# Fitting a minibinder to an archaeal 4VR protein

The surface in question is mostly helix and loop, a stretch of leucines, valines and aromatic side chains with charged and polar residues nearby. It belongs to an archaeal 4-vinyl reductase (4VR) domain-containing protein, and the binder is a 73-residue helical miniprotein.

Target sequence: MERKIRGSILNSYMAYVTKKWGKDGKRLCMSDIGLWGEFRDGNYYQDAIRENILRWMSREKGEEYLRECGKFIVSNLGILSWLVRFADPKTLASKFPKNFSEVYSYGRMETITDKDNEIIIRLFDVNRIKESCDVWHGVCEGALSVTKTPGTVEKTKCAVDGDECCEYRIIY

Starting binder: SSEAARRARRLLERALADDDALRATYERYRRENGARISEESFRAALRELAREVEGMSSFAIDLLLLFVFGEAQ

A model of the two together, with the target as the first chain:
């Protein structure tokens, strides 16, 4: 089965690259992965493109930017972040699996909100490289930041290391 | 340019069309998200979103549809 991801996610990565390293950085990244032109937000692209963007970032700029990139993607919602800020974190978390399948043609997300002040996010068949794990760690942190909820995110399982899923535990 | 953006615009315009439409949208939003925002602030935010929606990323539009109107894209 082909693994595809929506162009809107790829454009979010390019927005981060541009913010950090300018139009020249974006050009170099696109050149490295062998592509020209713009991604269309509503189109689906091979997930290998996403993985190659992340590998470029890790190799050419540093591993530390992957987690920051994940946080940026979630935090950069414009005026919408204002509406999300006042929402309950567990309610937000319960909505993410519903949106996941619209963005990714593969994998599965589960959220567990059974305990007070705890949210567990599980990603099955999603991350194949450590760089993706780092991005998702930042995504979870970005979600807390957007809601102005103080808390911590710990990665507790890693599919790349042989676990059945990647698991992120959010304590707030 | 996108169908999602045009749909989001129509939903925003419908919600802003009159006080009853806004009230229904606000009560749904508040109930669905556990939010603590005033109706006046919610109206102001929707007006800003309506002005910005054509420039929003598809990802942001998907979240808008999900959190404000309860729709997955």
């Amino acid at each position: 089965m082909e693994r595809k991801i929506r162009g809107s996610i790829l454009n979010s990565y390019m927005a981060y690259v541009t913010k950090k390293w300018g139009k020249d950085g974006k050009r170099l990244c696109m050149s490295d992965i062998g592509l020209w032109g713009e991604f269309r937000d509503g189109n689906y692209y091979q997930d290998a493109i996403r993985e190659n963007i992340l590998r470029w970032m890790s190799r050419e700029k540093g591993e530390e930017y992957l987690r920051e990139c994940g946080k940026f993607i979630v935090s950069n919602l414009g005026i919408l972040s204002w509406l999300v800020r006042f929402a309950d974190p567990k309610t937000l978390a319960s909505k993410f699996p519903k949106n996941f399948s619209e963005v990714y043609s593969y994998g599965r997300m589960e959220t567990i909100t059974d305990k007070d002040n705890e949210i567990i996010i599980r990603l099955f068949d999603v991350n194949r490289i450590k760089e993706s794990c780092d991005v998702w760690h930042g995504v979870c942190e970005g979600a807390l930041s957007v809601t102005k909820t103080p808390g911590t995110v710990e990665k507790t399982k890693c599919a790349v290391d042989g676990d059945e899923c990647c698991e992120y535990r959010i304590i707030y | 340019s996108s169908e999602a953006a045009r749909r989001a615009r129509r939903l925003l315009e419908r919600a802003l069309a009159d006080d009853d439409a806004l009230r229904a949208t606000y009560e749904r939003y508040r109930r669905e998200n556990g939010a603590r925002i005033s109706e006046e602030s919610f109206r102001a935010a929707l007006r800003e979103l309506a002005r910005e929606v054509e420039g929003m990323s598809s990802f942001a539009i998907d979240l808008l549809l999900l959190f404000v109107f309860g729709e997955a894209q």

Every structure and binding outcome here is computed, not measured. Each mutant is made from the best design so far, called the reference, and its mutations carry forward only if it beats that design.

## 1. F42W, E52W and L63D

The starting binder has no reliably modelled position on the target. Which way does binding move with two tryptophans in its third helix and an aspartate in its fourth?

Downward, by prediction. The mutant has no reliable position either, so contacts cannot explain the drop.

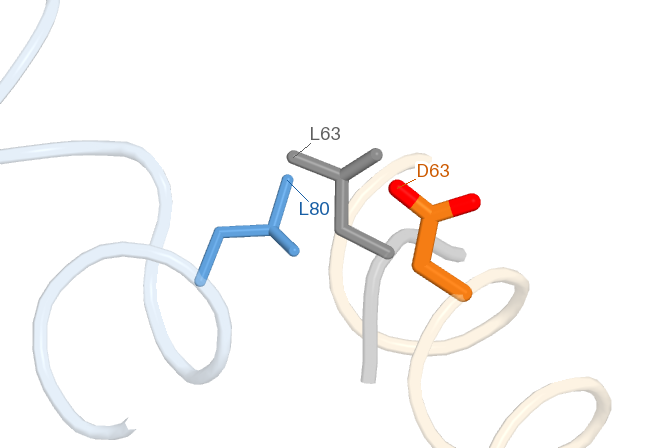
L63D near target Leu80, with the old binder laid onto the new pose, the old side chain gray, the new one orange and the target residue blue. Here and below, any dashes link polar atoms that lie close in one sampled model; the text goes by what most predictions agree on, which may be fewer bonds.

## 2. Y29R, E32A and L46H

Binder Tyr29 and Glu32 lie in helix 2 and Leu46 in helix 3, all without assignable partners. Can replacing them be regarded as beneficial?

No, it is predicted to be detrimental. The docking remains uncertain, and so does the cause.

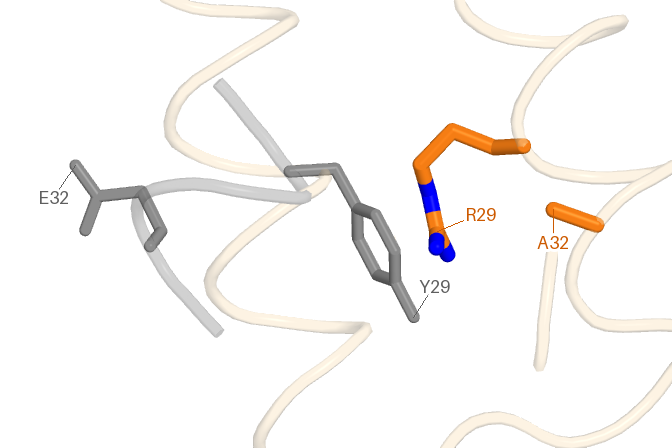
Y29R and E32A, with the old binder laid onto the new pose and no target residue near enough to draw.

## 3. E32D and A72S

Suppose binder Glu32 is shortened and loop residue Ala72 gains a hydroxyl, neither having known contacts. Does the binder become poorer?

No, it is predicted to be about as good as before, and still lacks a settled position. The starting design remains the reference.

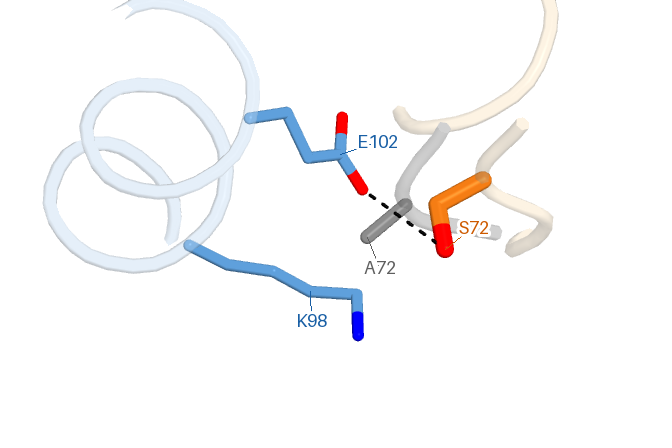
A72S with target Lys98 and Glu102.

## 4. A45I and Q73E

Binder Ala45, in helix 3, and the terminal Gln73 have no established contacts. With isoleucine and glutamate there, does the mutant clear the bar set by the reference?

Yes, and it surpasses it in predicted binding, becoming the new reference. A credible complex appears, with binder Ile45 against target Trp82 and Leu83, and binder Glu73 grazing target Glu102. The larger hydrophobic side chain plausibly anchors helix 3, though neither mutation is tested alone.

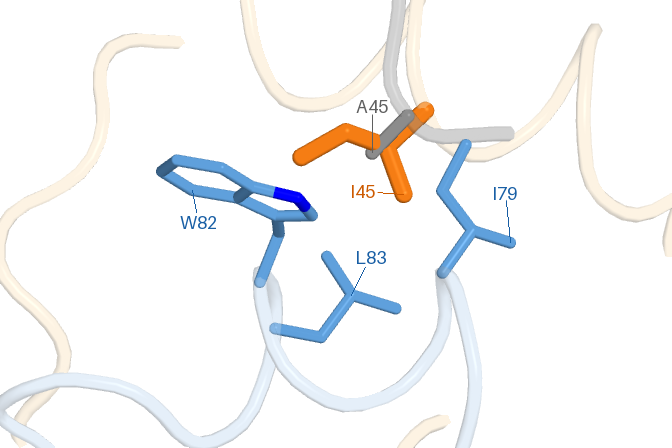
A45I with target Ile79, Trp82 and Leu83.

## 5. F67V and E73Q

Binder Phe67, in helix 4, rests against target Leu83, Val84, Ala87, Leu92 and Lys95, while binder Glu73 grazes target Glu102. In what direction, if any, do a valine and a restored glutamine move binding?

Sharply upward in the model, and both carry forward. Binder Val67 only brushes target Leu83 and Leu92, but the backbones of binder Gln73, Glu32 and Arg36 gain hydrogen bonds to target Arg6, Lys95 and the Phe86 backbone, respectively. Binder Met56 also meets target Leu80. Removing the ring may let the binder settle closer, and removing a negative charge near target Glu102 may help too.

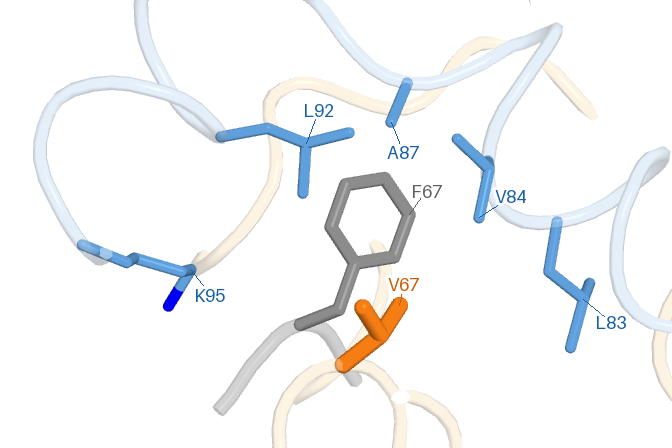
F67V with target Leu83, Val84, Ala87, Leu92 and Lys95.

## 6. G34R, L66M and V67L

The binder's loop residue Gly34 skims target Phe86, Ala87, Asp88 and Thr91. Its Leu66 contacts target Phe96 and Asn99, and its Val67 brushes target Leu83 and Leu92. Is changing all three beneficial?

Yes, predicted binding improves, making this the reference. Binder Leu67 nestles against target Leu83 and Val84, and binder Asn33 gains a hydrogen bond to target Lys95. Binder Met66 keeps only target Asn99, while the binder's tail loses its packing against target Glu102 and its bond to Arg6. Leucine may fill space that valine leaves, and binder Arg34, though only lightly in contact, may complement the charge of target Asp88.

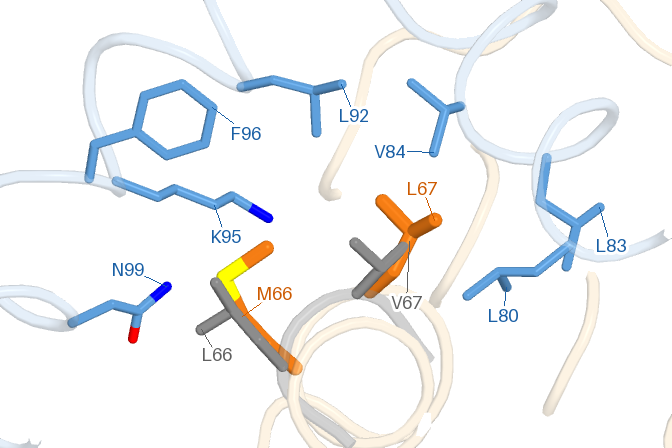
L66M and V67L with target Leu83, Val84, Leu92, Phe96 and Asn99.

## 7. E32D and S38P

The backbone of binder Glu32 hydrogen-bonds to target Lys95, while binder Ser38, in a loop, has no steady partner. Suppose they become aspartate and proline. Is the binder poorer?

Yes, far poorer by prediction, with no dependable docking. Aspartate favors helices less than glutamate and proline restricts the backbone, so either could distort this segment.

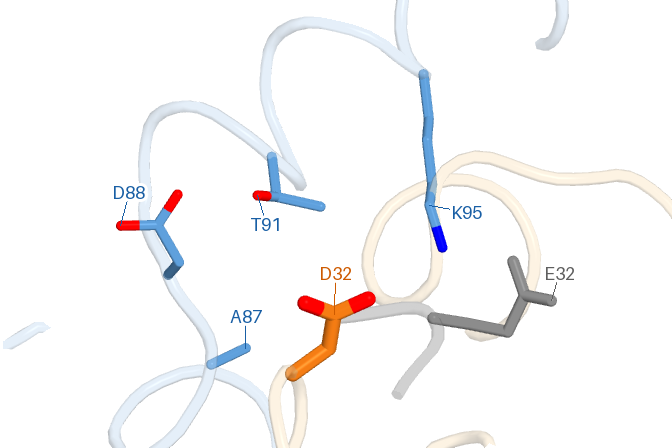
E32D laid onto the reference pose, with target Ala87, Asp88, Thr91 and Lys95.

## 8. I45F, L49A and F59Y

The binder's Ile45 contacts target Trp82 and Leu83, its Leu49 target Ile79 and Leu80, and its Phe59, in helix 4, target Val74 and Leu77. Does a mutant changing all three at least match the reference?

No, its predicted binding falls far short. The binder's Phe45 additionally reaches target Ile79 and Leu80, but its Ala49 only grazes target Ile79 and its Tyr59 loses target Val74. The hydrogen bonds from binder Glu32 and Asn33 to target Lys95 also disappear, suggesting that the redistributed bulk shifts the binder.

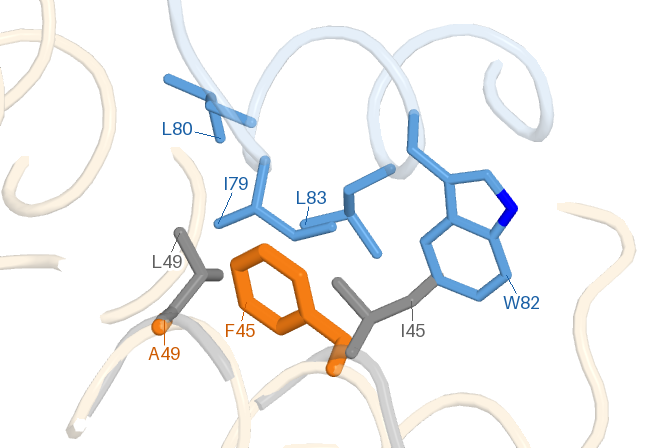
I45F and L49A with target Ile79, Leu80, Trp82 and Leu83.

## 9. F42L and F59Y

Binder Phe42 leans on target Leu83, and binder Phe59 on target Val74 and Leu77. Where does binding go if the first shrinks and the second gains a hydroxyl?

Steeply downward in the prediction, which no longer places the binder reliably. Leucine may leave a gap, or the hydroxyl may be costly to bury among nonpolar side chains.

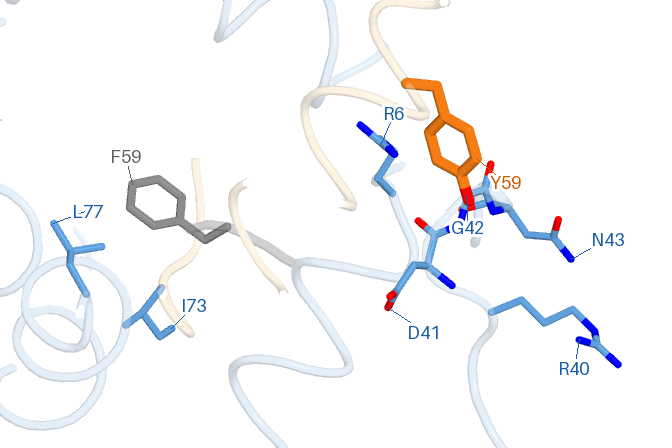
F59Y laid onto the reference pose, with target Arg6, Asp41, Ile73 and Leu77.

## 10. E48A and E54D

In binder helix 3, Glu48 lies against target Ile79, while Glu54 makes no lasting contact. Can shortening both be considered helpful?

No, it is predicted to be very harmful, and the docking becomes uncertain. Glutamate's nonpolar stem may cover target Ile79 as alanine cannot, although that hardly explains so large a loss.

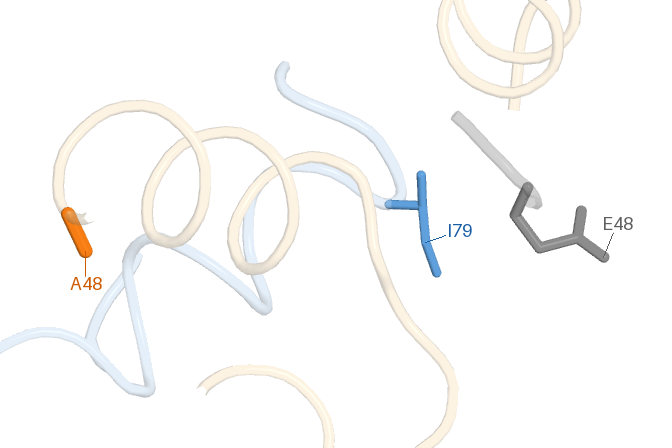
E48A laid onto the reference pose, with target Ile79.

## 11. Y29F and F59Y

Binder Tyr29 rests on target Leu83 and hydrogen-bonds to its backbone, while binder Phe59 contacts target Val74 and Leu77. Suppose the first loses a hydroxyl and the second gains one. Does binding suffer?

Yes, severely in the model, and no trustworthy complex forms. Phenylalanine cannot make tyrosine's side-chain hydrogen bond, but F59Y, shared with mutants 8 and 9, could equally be responsible.

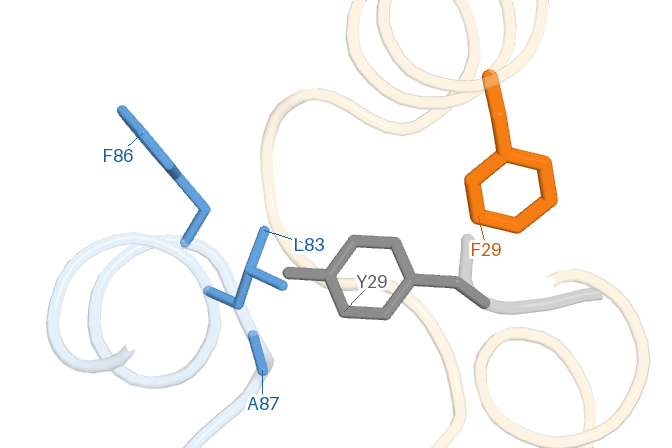
Y29F laid onto the reference pose, with target Leu83, Phe86 and Ala87.

## 12. R34E and I45A

Binder Arg34 skims target Phe86, Asp88 and Thr91, and binder Ile45 sits against target Trp82 and Leu83. With one charge reversed and one side chain trimmed, does the mutant clear the bar?

No, it is predicted to fall short. Binder Glu34 lies near the similarly charged target Asp88, binder Ala45 keeps only target Leu83, and binder Asn33 loses its bond to target Lys95. Repulsion and thinner packing may both contribute.

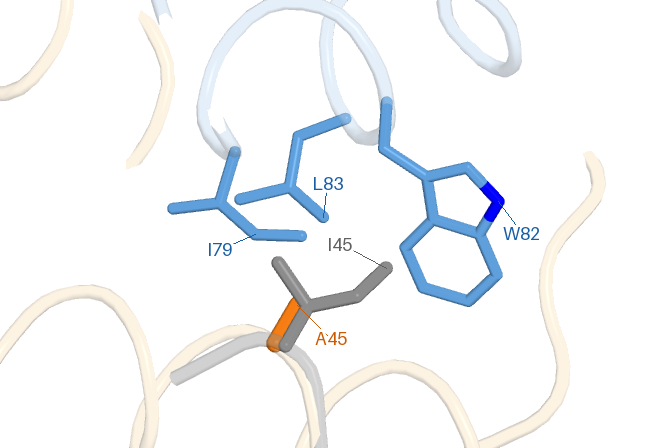
I45A with target Ile79, Trp82 and Leu83.

## 13. S2I and F59L

Ser2, near the binder's N-terminus, just reaches target Asp41, while binder Phe59 covers target Val74 and Leu77. Which way do isoleucine and leucine move binding?

Far downward, as computed. Binder Ile2 finds no steady partner, and binder Leu59 merely brushes target Asn99. Hydrogen bonds to target Lys95 vanish, as does the contact between binder Ser58 and target Ser8. The ring at position 59 may help hold the binder in place.

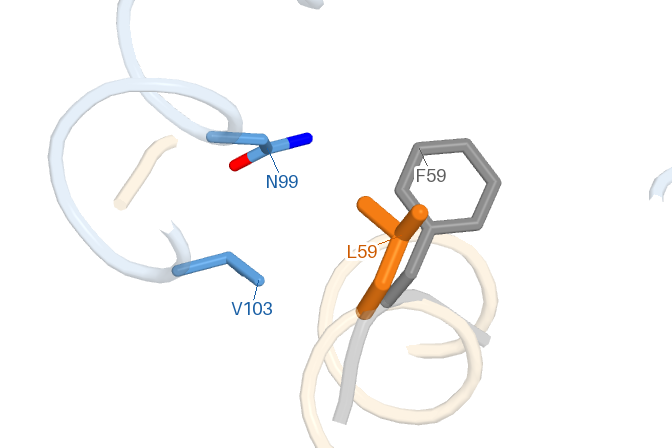
F59L with target Asn99 and Val103, the old binder laid onto the new pose.

## 14. I45S and L67A

Binder Ile45 and Leu67 both touch target Leu83, along with target Trp82 and Val84, respectively. Are smaller side chains beneficial here?

No, they are predicted to be strongly detrimental. The binder loses its defined position, probably because serine and alanine cover too little of this hydrophobic patch.

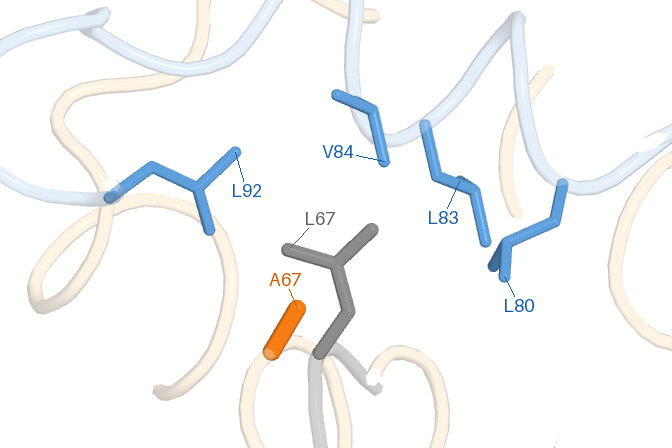
L67A with target Leu80, Leu83, Val84 and Leu92.

## 15. R34E, I37A and D62S

The binder's Arg34 skims target Phe86, Asp88 and Thr91, and its loop neighbor Ile37 rests on target Phe86. Binder Asp62 forms a salt bridge with target Arg6. Suppose all three change. Is the binder poorer?

Yes, it is expected to be much poorer, and cannot be placed with confidence. Losing the salt bridge and the loop's packing could compound repulsion from target Asp88.

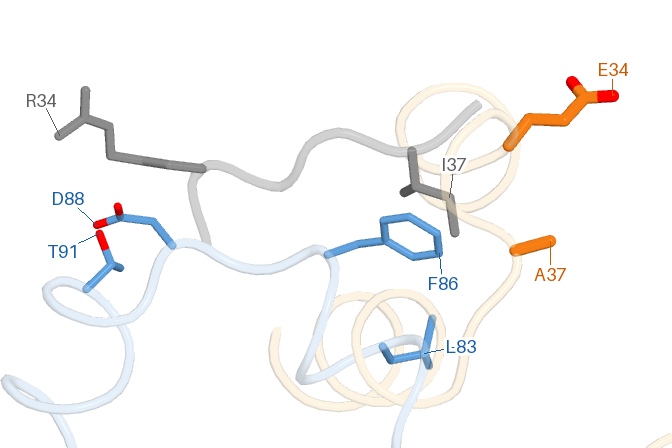
R34E and I37A laid onto the reference pose, with target Leu83, Phe86, Asp88 and Thr91.

## 16. E52Y and Q73Y

Binder Glu52 lies against target Ile79, and the backbone of binder Gln73 hydrogen-bonds to target Glu102. Does a mutant with tyrosine at both positions measure up to the reference?

No, it falls far short in predicted binding and has no convincing docking. A bulky ring may crowd either site, but the contacts do not settle the cause.

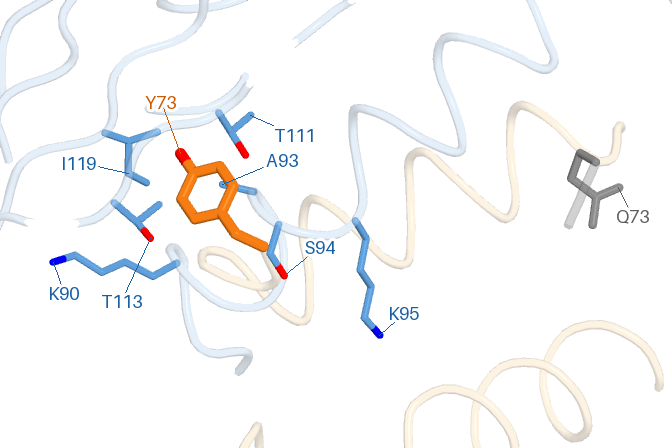
Q73Y laid onto the reference pose, with target Lys90, Ala93, Ser94 and Lys95.

## What this target wants

The best design is mutant 6, far ahead of the start in predicted binding and with a confidently modelled interface. Its net mutations are G34R, A45I, L66M and F67L.

Final binder: SSEAARRARRLLERALADDDALRATYERYRRENRARISEESFRAILRELAREVEGMSSFAIDLLLMLVFGEAQ

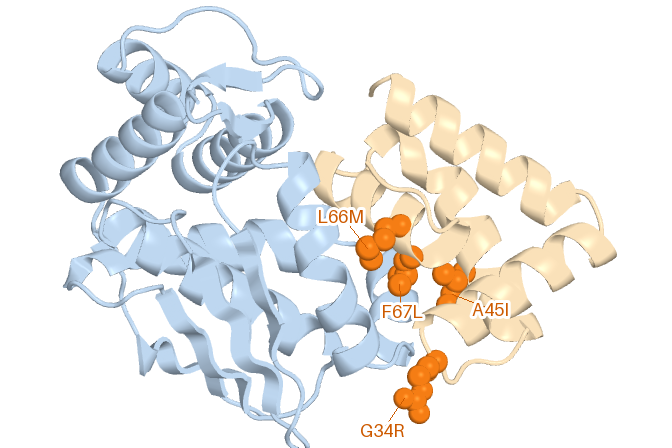
The final complex, with the target pale blue, the binder pale orange and side chains that differ from the start as orange spheres.

The predictions favor closely fitted hydrophobic cover for the target helix running from Ile79 to Phe86. Medium aliphatic side chains appear to suit binder positions 45 and 67, supported by Ile37, Phe42, Leu49, Met56, Leu63 and Leu64. Binder Glu48 and Glu52 lie against target Ile79, and phenylalanine is favored at binder position 59, against target Val74 and Leu77.

Polar contacts surround this core in the model. Binder Tyr29 bonds to the backbone of target Leu83, and binder Asp62 pairs with target Arg6. The binder's Glu32, Asn33 and Arg36 supply hydrogen bonds to target Lys95, Asp88 and Phe86, largely through backbone atoms.

The predictions disfavor tyrosine or leucine at binder position 59, very small residues or phenylalanine at 45 and 67, negative charge at 34, and trimming side chains that cover the target's hydrophobic patch. Because every mutant combines mutations, each of these preferences remains an inference.